# Designing a nanobody against TsaE

The target is the tRNA threonylcarbamoyladenosine biosynthesis protein TsaE from Abyssicoccus albus.

Target sequence: MILSRICTIDEVDQVIKDFLPYIKEGTLIQLTGDLGSGKTYFVQRLAKFLNINGPIKSPTFTIVKSYPFKLNDFQGVLHHMDAYRLEDSDDFALFEDVFNNENGISIVEWPIFVKDEIDQSSLSTIHVKINYTDDMDERQYIIE

Starting nanobody, numbered sequentially: EVQLVESGGGLVQAGGSLRLSCVASGITDLDGLMAWYRQPPGNERDWVATIDRDYIAYADSVKGRFTVSRDNAKNTLYLQMNSLEPEDTATYYCWDKSNKIWGQGTLVTVSS

This is the structural model for those sequences.
């Protein structure tokens, strides 16, 4: 358990600041949450902390989008994968870079569809869960 | 050489139940990820449920009403559909990740 916190949208940056020290080269983040829970917003905010410029959009239809980054001495590629439409792809080998990104960070939304690939990966895994609460303005973040 | 064949679709009134079957034939490893999808008339194919060994997940629209299960001895994936609504009307497909194959589909029509 790294953290468990209920926060508003304005407080997500603090969650990321507290989470950043656990992200190293070769980290794969499994990102789970229901539709509309804020998964892409979390990635957008994390990307800003990695000094990634430009719009971050859900890669649901492209499955993977990749962003070079540099944060002090830590530089590499952020691979953002959304595995929700993985069944539309004819060649899963095209996504191997997500699971062997030893010098960067990988983020996988809907990780259940690629659980075998994650389990076979040598990357260090972290699981970020974003849950609804009873308050529409809040989300629960569980990072483990 | 692996084939998936869905069955159990049909016409049912709202509030009713159906059990869909997806039988795998040929040499297959049913220990991996399999899923149910549905395609409503005139719409894109949507994810319904996934089973991968001990892990099961459902789309929000079907949670509490649908149950996926697997009988490895019969090479069969099941979808138990309860409390059916007209919005559940679709052709239902099973998908096997390991072999990258689809079944041919079974039509479910839910009348009001």

All structures and outcomes here are computed predictions, untested by experiment.

## The CDR loops

The variant R53K, A57N, with both mutations in CDR2, ranks lower than the starting nanobody, which remains the parent sequence. Neither can be placed reliably on the target, so no contact explains the difference.

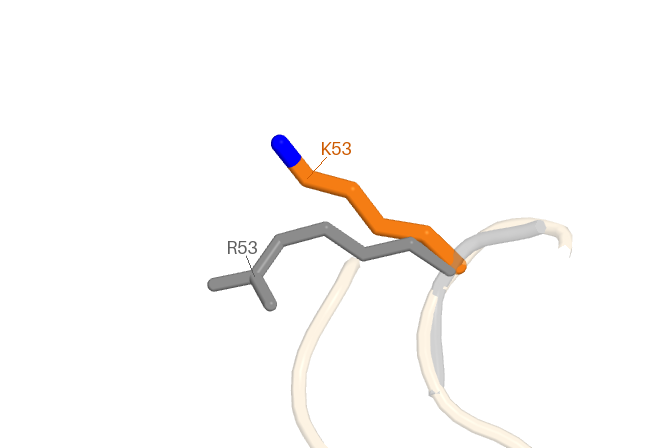
R53K, with the old binder overlaid on the new pose and no target residue near enough to draw; in close-ups, old side chains are gray, new ones orange and target residues blue. Each close-up shows one of several predicted models, with close polar atoms joined by dashes; the text goes by what most predictions agree on, which may be fewer bonds.

In CDR3, W95K with K97Y gives a poorer predicted binder. The pair effectively swaps an aromatic ring and a positive charge between two positions, and the binding mode stays uncertain.

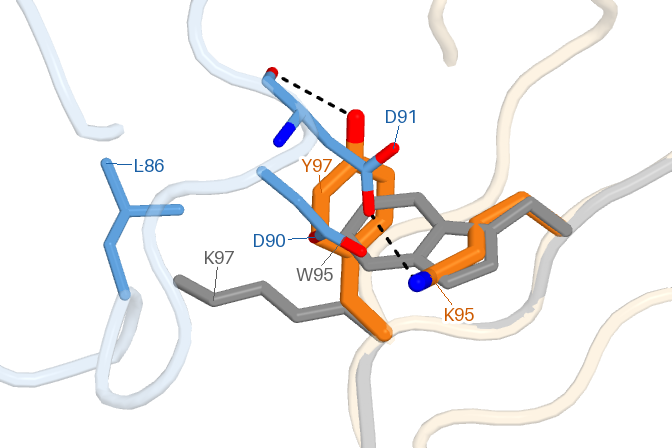
K97Y and W95K, with the old binder overlaid on the new pose, beside target Leu86, Asp90 and Asp91.

Combining L33V in CDR1 with R53P in CDR2 is inferior by the score. Valine shortens a hydrophobic side chain and proline restricts the backbone, but without a dependable pose neither can be blamed.

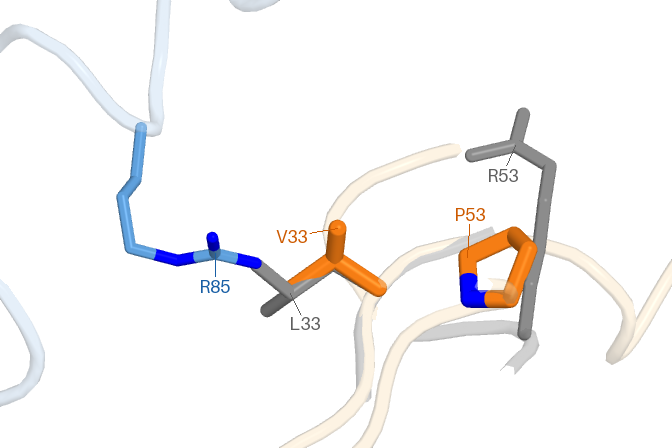
L33V and R53P, with the old binder overlaid on the new pose, beside target Arg85.

The variant T50N, D52H, Y55R, W95F is expected to be a weaker binder. It makes CDR2 more positive and shrinks a CDR3 ring, without producing a well-defined complex.

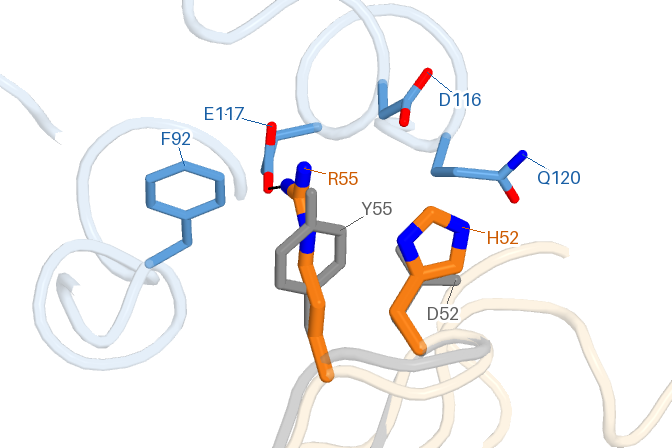
Y55R and D52H, with the old binder overlaid on the new pose, beside target Phe92, Asp116, Glu117 and Gln120.

With R53K, D54E, Y55E and S98K, predicted affinity is lower. This variant adds an acid to CDR2 and a base to CDR3, but the model identifies no reliable partners for them.

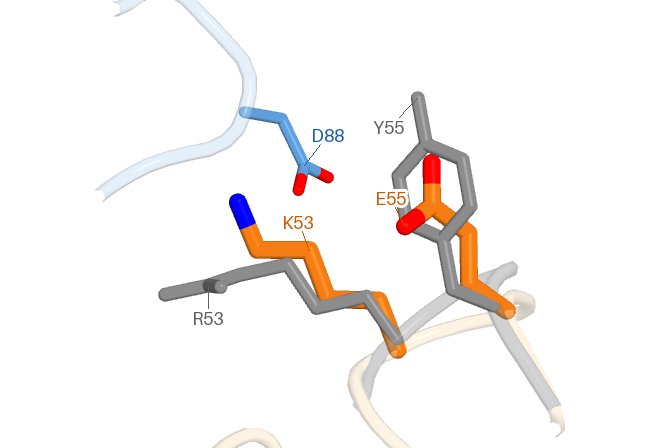
Y55E and R53K, with the old binder overlaid on the new pose, beside target Asp88.

The set L33V, T50S, D52Y, Y55N also ranks lower. Three side chains shrink while position 52 gains a ring, and the placement remains unresolved. The starting nanobody is still the parent sequence.

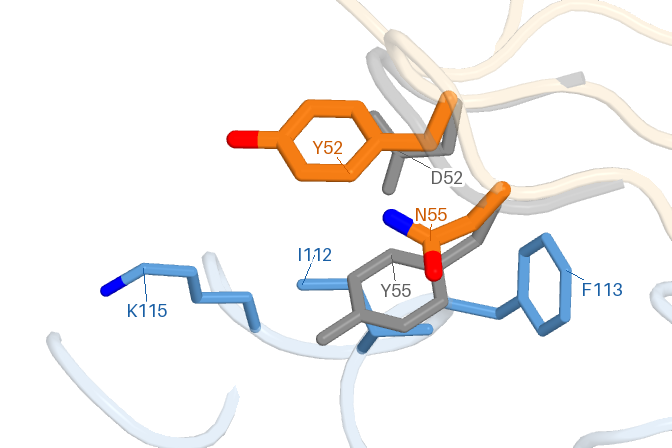
D52Y and Y55N, with the old binder overlaid on the new pose, beside target Ile112, Phe113 and Lys115.

Pairing D52Y with Y55E in CDR2 gives a far better predicted binder, which becomes the parent sequence. A credible pose now appears on a helical stretch of the target. The binder's Tyr52 lies against target Lys115 and Asp116, while its Glu55 touches target Ile112 and forms a salt bridge with Lys115.

The chemistry suggests why: tyrosine offers a broad packing surface where aspartate could repel target Asp116, and glutamate complements the lysine. Neither mutation earns the credit alone, since each has already appeared, alongside other changes, in a variant that ranks lower.

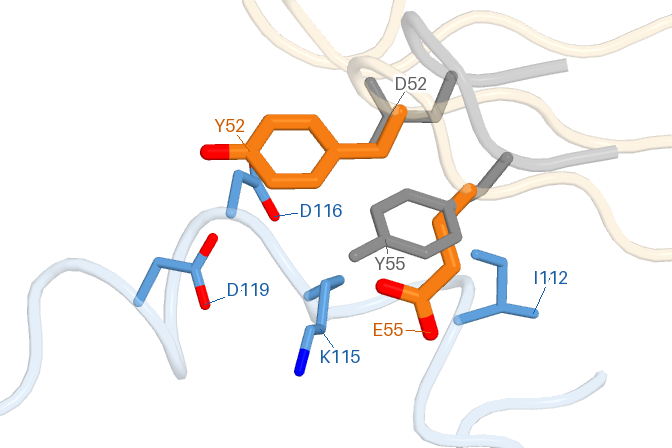
D52Y and Y55E beside target Ile112, Lys115, Asp116 and Asp119.

## The face around target Phe113 and Asp116

The variant L33M, Y52L, E55I, K97R is far inferior by the score. In the parent sequence, Leu33 rests on target Phe113 and Asp116. The binder's Lys97 packs against target Phe92 and Asp116, hydrogen-bonds to the backbone of Phe113, and forms salt bridges with Asp116 and Glu117. The variant has no trustworthy pose, even though arginine preserves the positive charge. Altered shape or lost CDR2 contacts could be responsible.

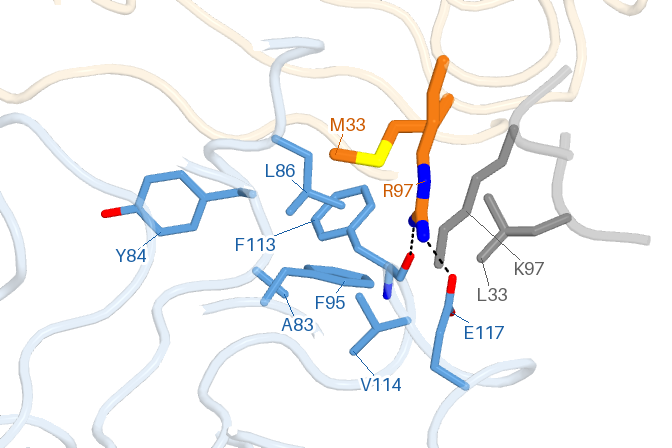
K97R and L33M beside target residues including Leu86, Phe113, Val114 and Glu117.

Mutating the same positions to L33D, Y52D, E55M and K97N makes predicted affinity much lower, and the pose becomes uncertain. Two acids replace residues that touch target Asp116, while the lysine that pairs with it is removed. Charge repulsion is a plausible cause.

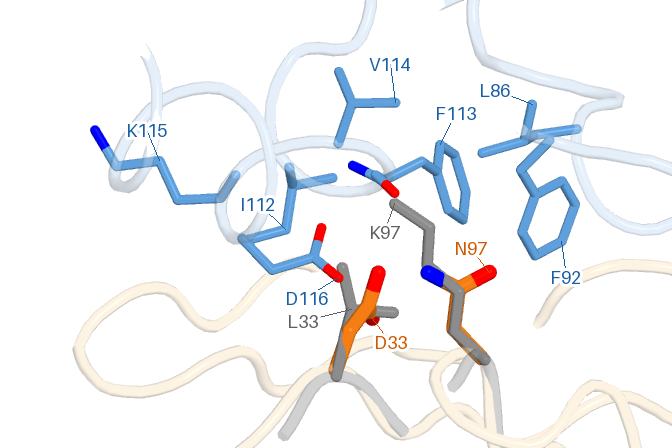
K97N and L33D, overlaid on the parent sequence's pose, beside target residues including Phe92, Phe113 and Asp116.

The combination L33F, T50I, Y52W, K97A ranks far lower. The binder's Thr50 sits against target Ile112 and Phe113, so a more hydrophobic residue might seem suitable there, yet no clear pose survives. The larger side chains may crowd the interface, and alanine cannot supply the salt bridges of Lys97.

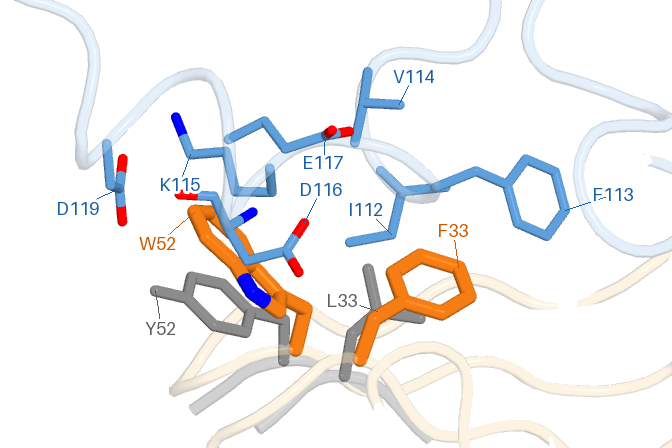
L33F and Y52W, overlaid on the parent sequence's pose, beside target residues including Phe113, Lys115 and Asp116.

With L33K and K97P, the nanobody is expected to be a much weaker binder, and its placement is in doubt. A lysine at position 33, near target Asp116, apparently cannot stand in for Lys97. It also puts a charge where leucine covers target Phe113, while proline may distort CDR3.

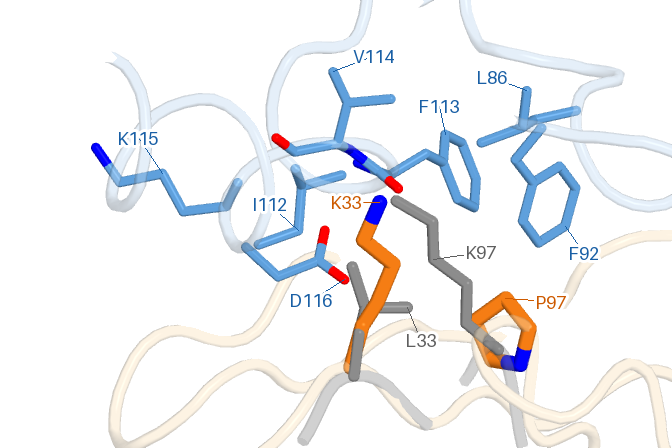
L33K and K97P, overlaid on the parent sequence's pose, beside target residues including Phe92, Phe113 and Asp116.

## The contacts from target Glu87 to Asp119

D31N in CDR1 with E55Y in CDR2 yields a much poorer predicted binder, with no settled pose. The binder's Asp31 makes no consistent target contact, whereas Glu55 pairs with target Lys115. The return to tyrosine is therefore the likelier cause, although it is not tested alone.

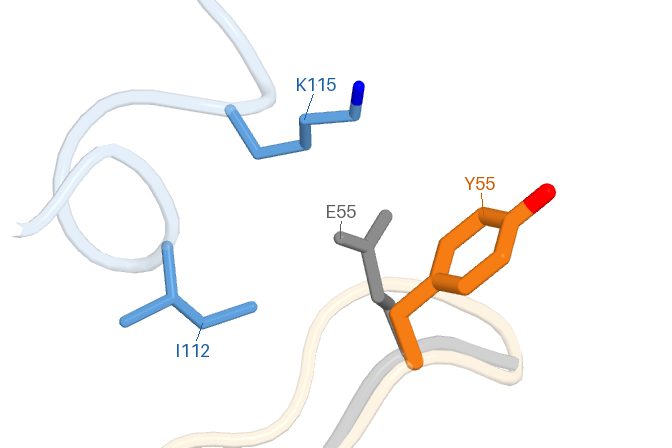
E55Y, overlaid on the parent sequence's pose, beside target Ile112 and Lys115.

The pair Y52D, W95R is far inferior by the score, and the complex is again poorly defined. Two of the binder's aromatic contacts are replaced: Tyr52 against target Lys115 and Asp116, and Trp95 against target Glu87 and Phe92. Arginine could in principle pair with Glu87, but nothing suggests that this compensates.

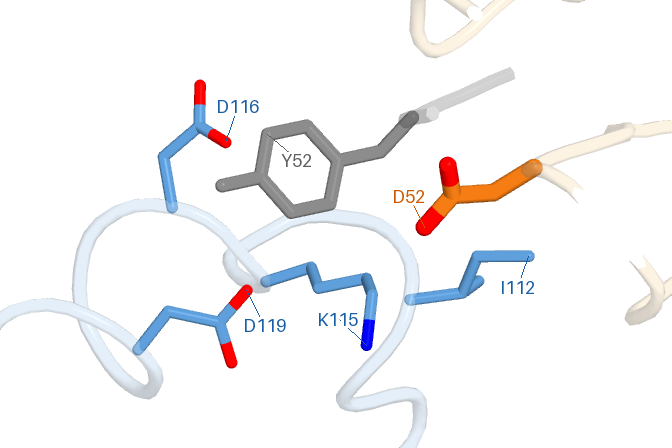
Y52D beside target Ile112, Lys115, Asp116 and Asp119.

For E55I with K97Y, predicted affinity is much lower and no dependable pose emerges. Both new side chains can pack, but neither can form the old salt bridges to target Lys115, Asp116 and Glu117. This patch seems to need charge pairing as well as surface coverage.

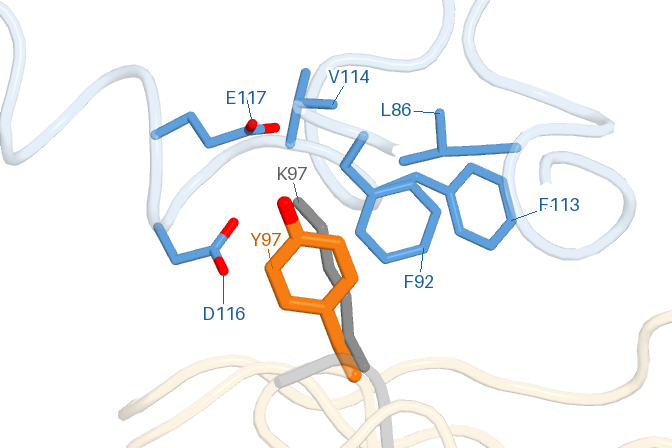
K97Y, overlaid on the parent sequence's pose, beside target residues including Phe92, Asp116 and Glu117.

The variant L33Y, Y52L ranks far lower. It keeps the binder's Glu55 and Lys97 but still loses the defined pose, so those charges appear insufficient. Shape probably matters too: tyrosine may be too bulky against target Phe113, or leucine may cover target Lys115 and Asp116 poorly. The D52Y, Y55E variant remains the parent sequence.

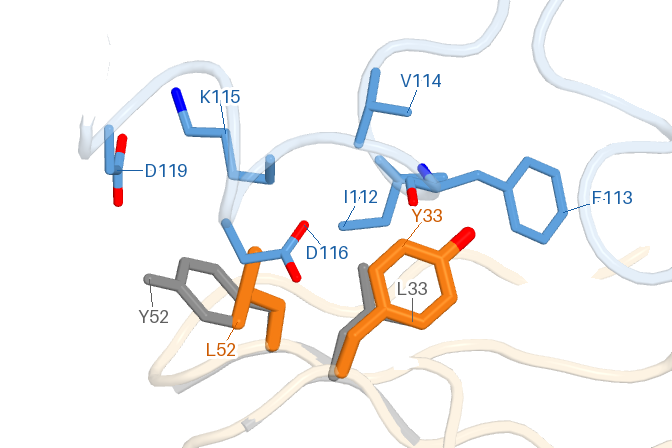
L33Y and Y52L, overlaid on the parent sequence's pose, beside target residues including Phe113, Lys115 and Asp116.

Adding L30G and D31N in CDR1 with R53K and A57N in CDR2 is superior by the score, and all four are carried forward. Binder positions 30 and 31 make no stable target contact before or after. Lys53 forms a salt bridge with target Asp119, where Arg53 has no regular partner, and Asn57 retains alanine's contact with target Ile112.

Neighboring contacts shift as well. The binder's Tyr52 gains packing and a hydrogen bond with target Asp119, and its Trp47 picks up target Ile112 as Thr50 loses it. Binder Glu55 gives up both its packing and its salt bridge with target Lys115, so that pairing is evidently dispensable here.

The contacts with Asp119 may explain the gain, but no single mutation is isolated. R53K and A57N together rank lower in the starting nanobody, which suggests that their value depends on the surrounding sequence.

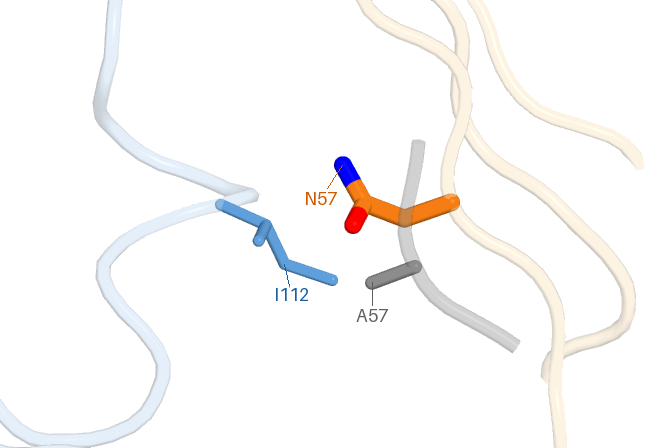
A57N beside target Ile112.

## What the target wants from a binder

The best design carries L30G, D31N, D52Y, R53K, Y55E and A57N. It ranks far higher than the starting nanobody, and its interface is modelled with confidence.

Final sequence: EVQLVESGGGLVQAGGSLRLSCVASGITDGNGLMAWYRQPPGNERDWVATIYKDEINYADSVKGRFTVSRDNAKNTLYLQMNSLEPEDTATYYCWDKSNKIWGQGTLVTVSS

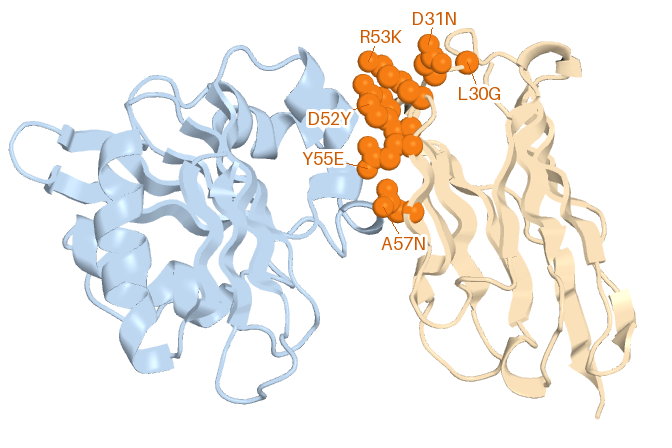
The final complex, with the target pale blue, the binder pale orange and side chains that differ from the start as orange spheres.

The predictions favor positive side chains facing the target's helical acids: binder Lys97 for Asp116 and Glu117, and Lys53 for Asp119. They favor tyrosine at binder position 52, where the ring packs along the same helix and the hydroxyl can hydrogen-bond. Glutamate at position 55 belongs to both improved designs, although its salt bridge does not persist.

The target's hydrophobic residues appear to need closely fitted cover. Binder Leu33 meets Phe113, Asn57 touches Ile112, and Trp95 and Lys100 lie against Phe92. The unmutated framework also contributes. Its Trp47 spans target Tyr84, Trp110, Ile112 and Phe113, its Tyr37 and Trp102 contact target Glu87, and its Arg45 forms a salt bridge with target Asp88 and a backbone hydrogen bond with Arg85.

The predictions argue against acids at binder positions 33 and 52, larger rings there, and replacement of Trp95 or Lys97. Because every variant changes several residues, these preferences are better supported as combinations than as rules for single positions.